# Nanobody side chains at the surface of translation initiation factor IF-1

A surface that mixes carboxylates with aliphatic side chains poses a chemical problem: a binder must cover the nonpolar patches without depriving nearby charges of partners. This site on translation initiation factor IF-1 has both, on strands and loops beside a lysine-rich N-terminus. All structures and binding effects described here are computed, and none is measured.

Target sequence: MAKKDGAIEVEGRVVEPLPNAMFRIELENGHKVLAHISGKMRQHYIRILPEDRVVVELSPYDLSRGRIVYRYK

Starting nanobody: QVQLVESGGGLVQAGGSLRLSCAASGSISNLRAMGWYRQAPGKQRELVAVIYAGGLTLYADSVEGRSTISSDNAKNTVYLQLSSLKPEDTAVYYCNARIRVSPGSYETIYYWGQGTQVTVSS

Predicted starting complex, target first:
């Protein structure tokens, strides 16, 4: 479907899980962001593990935070 | 389906500057990002800089403060301005484009240019 307005999609690697379905994600340059799992992925019980490659939608209002919307296989 | 043409490499003295260009053509309507990577002899290819659709830029620590990635969306071209060049920056620089498989997909195809040599003499 259509991309949400203002979303910035980046690729990253999962560093570690955090409480409440949050994760620390490392971007390609080594910088870290915090992301929660998307509602769709939560609905389908998608597990996110360290070293997984993911797509994160970053907030245009806070580029240090986002949500995980996809996990590569 | 996508072609990338790099230019701007060459021989430059330490402390100098270069501007690399990468023009993308073909089926690029689903472009996610464009970027620059480099590979020196005997080393693995490493990120230099990437610019995402929406304007976010990321830089490797080794070039932060000495490089600027920018885009001309009308020409589907990205530029990498390198300054204060050091012999350690000597490498083949590769342009990269990341294209979504389709408008609603997160699956991504990576395209690479042929590379352009940058040589920094002391």
């Amino acid at each position: 479907m259509a991309k949400k307005d203002g979303a910035i999609e980046v690729e990253g690697r999962v560093v570690e899980p955090l409480p409440n379905a949050m994760f620390r994600i490392e971007l390609e340059n080594g910088h870290k962001v915090l992301a929660h799992i998307s509602g769709k992925m939560r609905q389908h019980y998608i597990r996110i593990l360290p070293e997984d490659r993911v797509v994160v939608e970053l907030s245009p209002y806070d580029l240090s935070r986002g949500r995980i919307v996809y996990r590569y296989k | 389906q996508v072609q990338l043409v790099e230019s701007g490499g060459g021989l430059v003295q330490a402390g100098g500057s270069l501007r690399l260009s990468c023009a993308a053509s073909g089926s690029i309507s689903n472009l996610r990002a464009m970027g620059w990577y480099r590979q020196a002899p005997g080393k693995q290819r490493e990120l230099v800089a990437v610019i995402y659709a929406g304007g976010l830029t990321l830089y490797a620590d080794s070039v932060e403060g000495r490089s600027t990635i920018s885009s001309d969306n009308a020409k589907n071209t990205v530029y990498l301005q390198l300054s204060s060049l050091k012999p350690e920056d000597t490498a083949v620089y590769y342009c990269n484009a990341r294209i979504r498989v389709s408008p609603g997909s997160y699956e991504t195809i990576y395209y690479w240019g042929q590379g352009t040599q940058v040589t920094v003499s002391s």

Numbering is sequential along each chain and follows no antibody scheme. Each design modifies the incumbent, the best design so far, and is compared with it.

## CDR3 and CDR1 at the acidic strand

Y110W, in CDR3, is predicted to be tolerated, with no clear gain, so tyrosine stays. The binder's Tyr110 hydrogen-bonds to target Glu11, whereas tryptophan only rests against it. Hydrogen bonds from CDR3 to target Tyr70 and Tyr72 also disappear, while binder Thr108 gains contact with Tyr72. The bond to Glu11 appears dispensable.

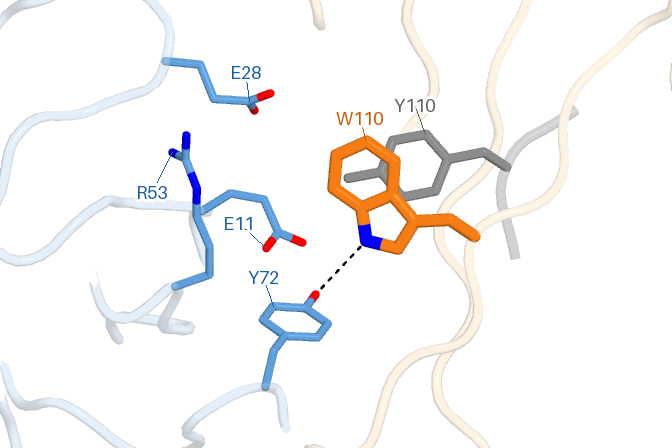
Y110W near target Glu11, Glu28 and Tyr72, with the old side chain gray, the new one orange and target residues blue. Each close-up shows one of several predicted models, with close polar atoms joined by dashes; some don't hold up in repeat predictions, and the text doesn't count them.

With R100K, also in CDR3, the modelled interface improves, and this design becomes the incumbent. Lysine preserves the salt bridge to target Glu9. Binder Arg32 gains packing against target Glu11 and binder Thr108 hydrogen-bonds to target Tyr72, although binder Glu107 leaves target Tyr70. The slimmer cation may let its neighbours settle better.

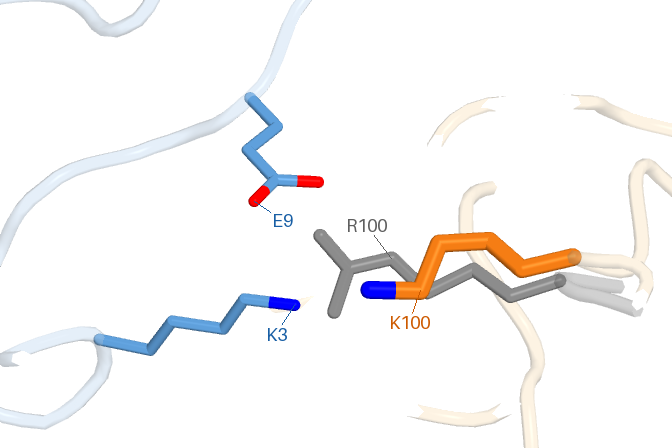
R100K with target Lys3 and Glu9.

R32G, in CDR1, is predicted to weaken binding and is dropped. Arginine bridges target Glu9 and Glu11, touches Val55 and hydrogen-bonds to Tyr72; glycine makes no lasting contact. New binder contacts with target Met1 apparently cannot replace a cation that pairs with both carboxylates.

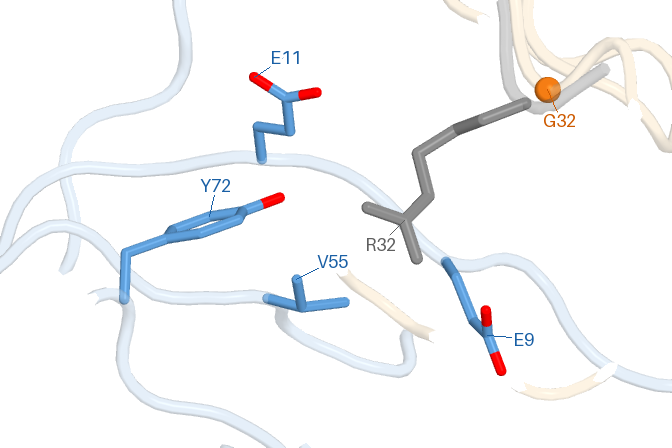
R32G with target Glu9, Glu11, Val55 and Tyr72.

Together, K100S and Y106L in CDR3 are predicted to be severely damaging, and neither is kept. Serine gives up the salt bridge to target Glu9. Leucine retains the tyrosine's contacts with target Glu9, Val69 and Tyr70 but misses Val55, and binder Arg32 also loses contacts. Either change, or both, could be responsible.

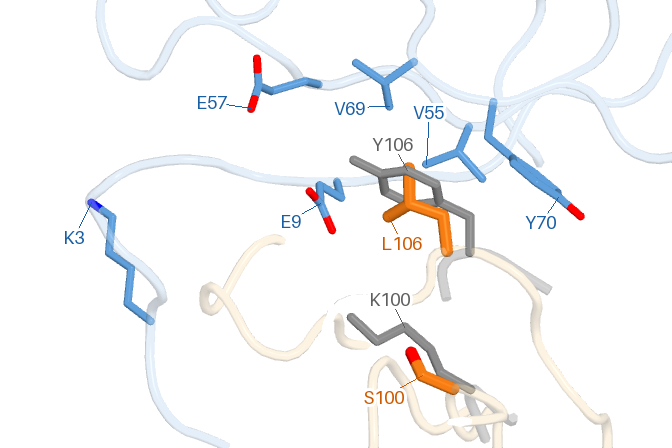
K100S and Y106L with target Glu9, Val55, Val69 and Tyr70.

## CDR2, CDR3 and the N-terminal stretch

The design carrying G54R, in CDR2, is expected to be a weaker binder and is set aside. Glycine only grazes target Ile8, while arginine lies against Gly6 and hydrogen-bonds to its backbone. However, binder Arg32 and Tyr52 lose hydrogen bonds to target Tyr72 and the Glu11 backbone, respectively, which may outweigh the gain.

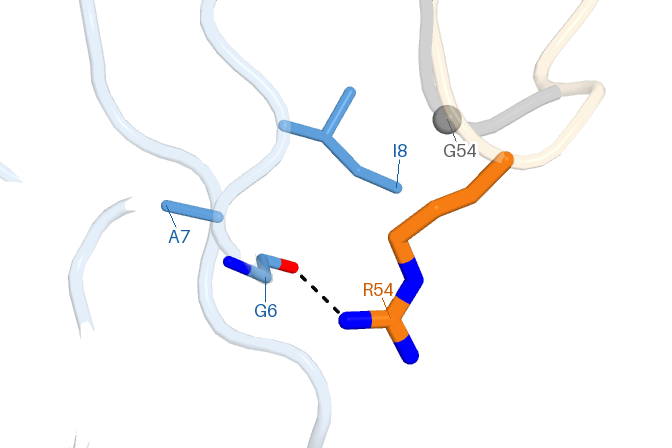
G54R with target Gly6, Ala7 and Ile8.

Y106E is predicted to be harmful, so CDR3 keeps its tyrosine. Glutamate still reaches target Val69 and Tyr70, but loses Val55 and brings a negative charge close to Glu9. Repulsion and poorer nonpolar coverage are the likely costs.

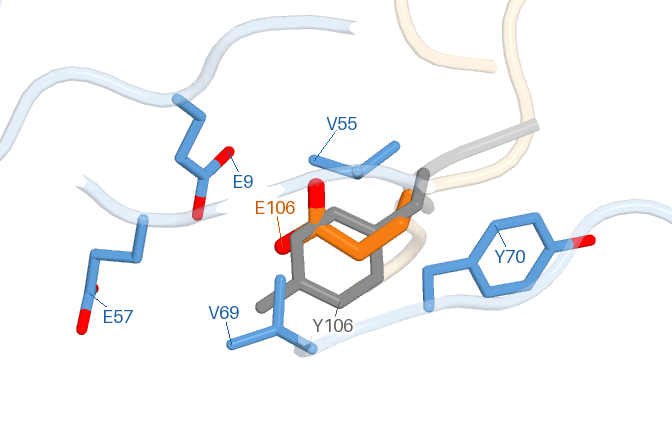
Y106E with target Glu9, Val55, Val69 and Tyr70.

The modelled interface deteriorates sharply with Y52A in CDR2, which is rejected. The binder's Tyr52 lies across target Glu9 and Val10 and hydrogen-bonds to the Glu11 backbone. With alanine, the nanobody cannot be placed reliably, suggesting that the phenol helps anchor it on this strand.

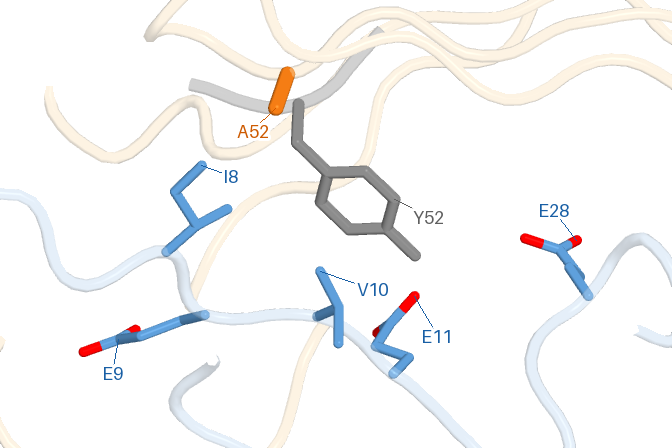
Y52A, laid onto the incumbent's pose, with target Glu9, Val10 and Glu11.

Combining G54R with L56F in CDR2 is predicted to strengthen binding greatly, and both changes enter the incumbent. Where binder Leu56 touches only target Ile8, phenylalanine covers a hydrophobic patch of target Ile8, Val10, Leu58 and Leu63. Binder Arg54 now lies along target Lys4, Asp5, Ile8 and Pro60. It hydrogen-bonds to the backbone of Asp5 and Gly6, and its own backbone pairs with that of Lys3.

Since G54R alone is predicted to be harmful, the ring may seat the loop so that arginine becomes useful. L56F is not tested alone, so its separate share is unknown.

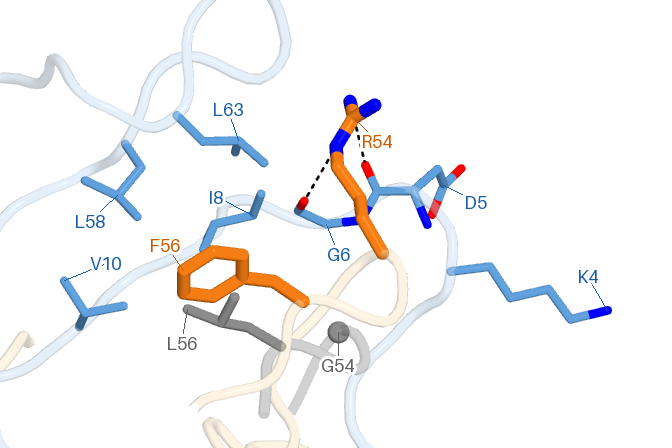
G54R and L56F with target Asp5, Gly6, Ile8, Val10, Leu58 and Leu63.

## Contacts around the N-terminus and the glutamates

L31F, in CDR1, is predicted to be harmless but no better, and leucine remains. Both side chains touch only target Met1. At this probably mobile chain end, the larger ring finds no additional partner.

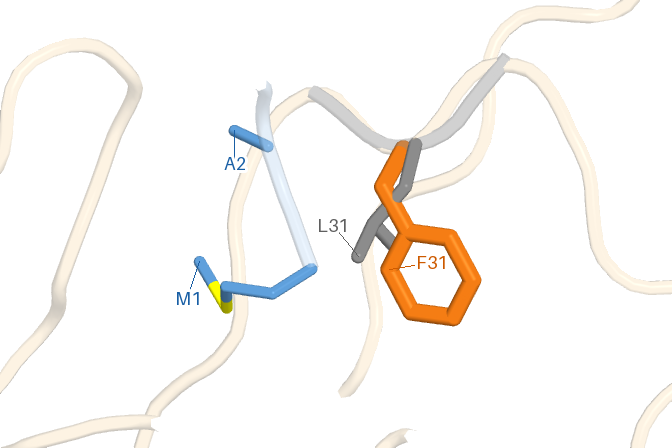
L31F with target Met1 and Ala2.

R54F is predicted to weaken binding, so arginine is retained. Phenylalanine touches only target Gly6, abandoning the arginine's packing and its hydrogen bonds along Lys3, Asp5 and Gly6. Binder Ala53 also loses its contact with Gly6. Bulk alone seems insufficient beside exposed backbone, which offers partners for hydrogen-bond donors.

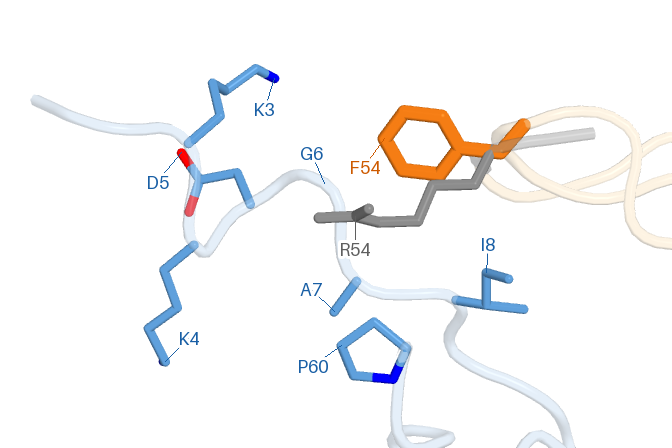
R54F with target Lys3, Lys4, Asp5, Gly6, Ile8 and Pro60.

Pairing R32E in CDR1 with L58Q in CDR2 gives what is expected to be a much weaker binder, and both are discarded. No dependable binding arrangement emerges. The first change puts an acid where arginine pairs with target Glu9 and Glu11; the second puts an amide where binder Leu58 meets target Leu27 and Asn29. Charge repulsion and lost packing are both plausible, and this design cannot separate them.

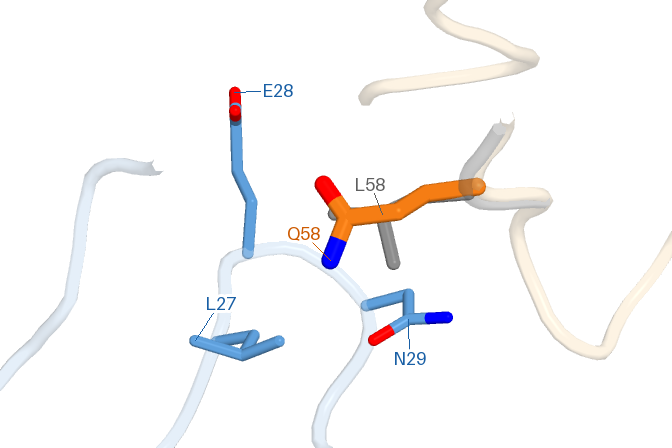
L58Q, laid onto the incumbent's pose, with target Leu27, Glu28 and Asn29.

Y110G is predicted to be advantageous and joins the incumbent. Glycine loses the hydrogen bond to target Glu11 and has no persistent contact of its own. Elsewhere, binder Glu107 regains its hydrogen bond and packing with target Tyr70, and framework Ser71 touches target Met1. The benefit is probably indirect: removing the ring may let CDR3 adjust in a way that swapping it for tryptophan does not.

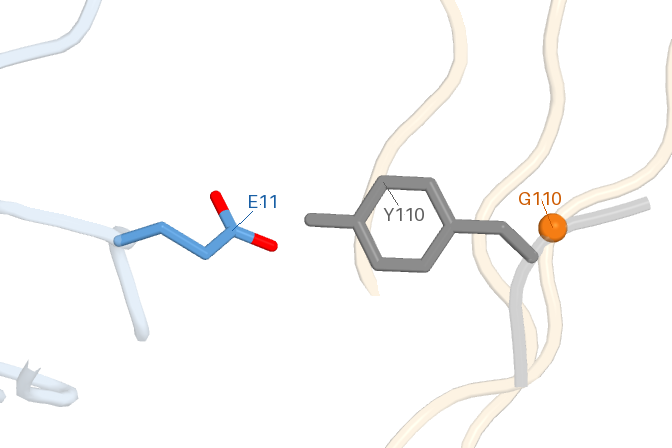
Y110G with target Glu11.

## The CDR2 loop

With R54T, the modelled interface deteriorates, and the incumbent stands. Threonine touches only target Ile8, losing the arginine's hold on the N-terminal backbone and Pro60. Binder Arg32 and Ala53 lose packing too, despite new CDR3 contacts with target Tyr72. Taken with R54F, this suggests that the position needs both reach and hydrogen-bond donors.

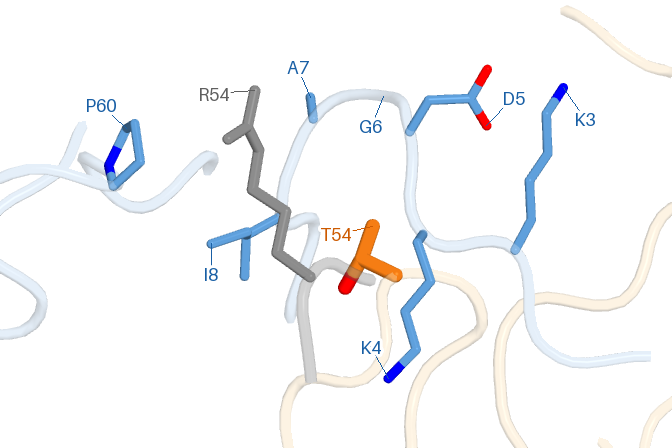
R54T with target Lys3, Asp5, Gly6, Ile8 and Pro60.

A53I is predicted to be damaging and is not adopted. Alanine contacts target Gly6, and isoleucine adds Lys4 and Ile8. Yet binder Arg54 loses its hydrogen bonds to the backbone of target Lys3 and Asp5. The branched side chain probably crowds the stretch that its neighbour holds.

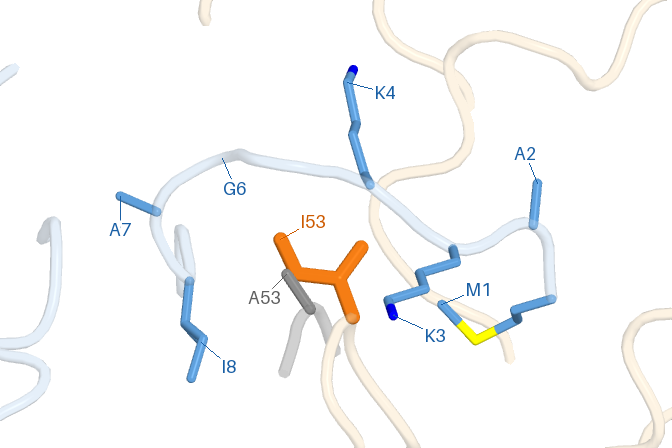
A53I with target Lys3, Lys4, Gly6 and Ile8.

Y52I is predicted to weaken binding drastically, so tyrosine stays. In the incumbent, it covers target Glu9 and Val10 and hydrogen-bonds to Glu11. Isoleucine, like alanine, leaves the complex without a credible placement. Aliphatic bulk seems no substitute, although these designs do not distinguish the role of the ring from that of the hydroxyl.

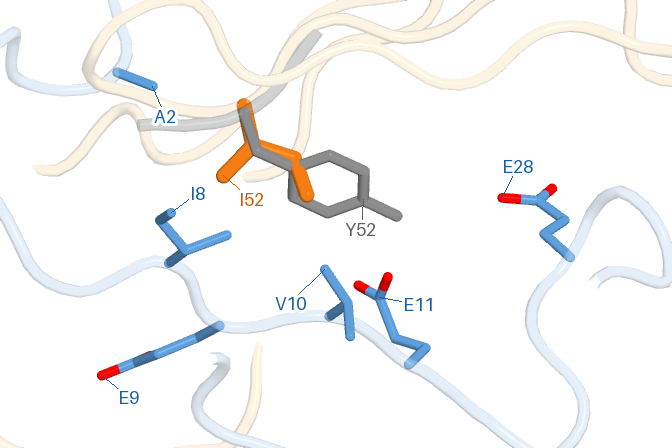
Y52I, laid onto the incumbent's pose, with target Glu9, Val10 and Glu11.

F56N is predicted to be highly damaging and is rejected. A small polar amide replaces the ring that covers target Ile8, Val10, Leu58 and Leu63, and the nanobody's position becomes uncertain. Since leucine and phenylalanine both support a modelled complex, this patch appears to require a nonpolar partner.

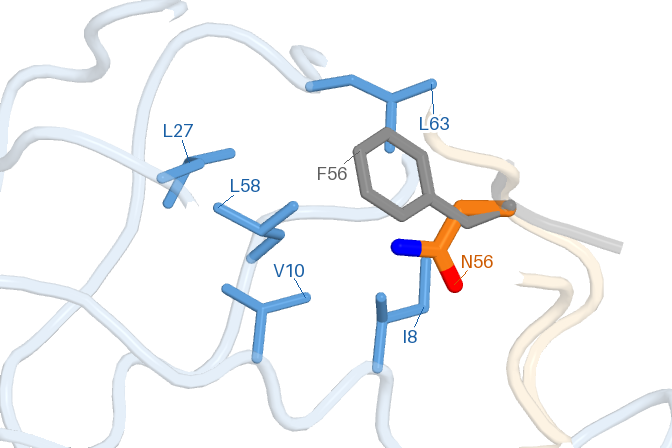
F56N, laid onto the incumbent's pose, with target Ile8, Val10, Leu58 and Leu63.

## The whole interface

The best design carries G54R, L56F, R100K and Y110G. It is expected to be a much stronger binder than the starting nanobody, and its interface is modelled with confidence.

Final nanobody: QVQLVESGGGLVQAGGSLRLSCAASGSISNLRAMGWYRQAPGKQRELVAVIYARGFTLYADSVEGRSTISSDNAKNTVYLQLSSLKPEDTAVYYCNARIKVSPGSYETIGYWGQGTQVTVSS

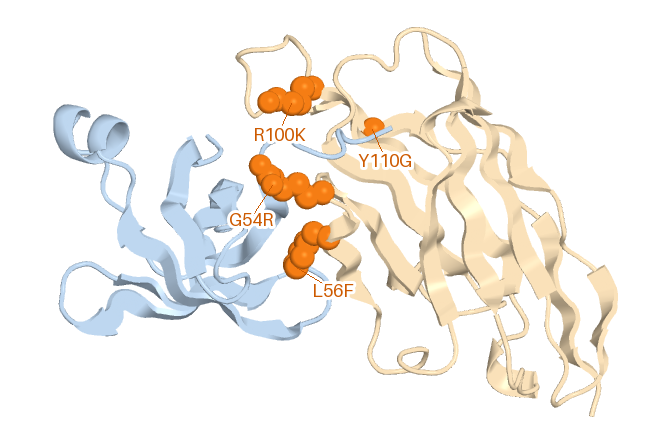
The final complex, with the target pale blue, the binder pale orange and side chains that differ from the start as orange spheres.

The predictions favor cations facing the target's acidic strand: binder Arg32 for Glu9 and Glu11, and binder Lys100 for Glu9. Binder Arg98, never varied, pairs with target Glu11 and Glu28. They also favor aromatic side chains on the binder: Tyr52 over target Glu9 and Val10, Phe56 on the patch of target Ile8, Val10, Leu58 and Leu63, and Tyr106 against target Val55, Val69 and Tyr70.

With Phe56 present, the models prefer arginine at binder position 54 to hold the N-terminal backbone, with a small Ala53 beside it. Glycine is preferred at position 110, and extra bulk at 31 brings no predicted gain. The features to avoid, by these predictions, are an acid near target Glu9, a polar side chain at binder position 56, loss of the tyrosine at 52, and added packing that displaces a neighbour's hydrogen bonds.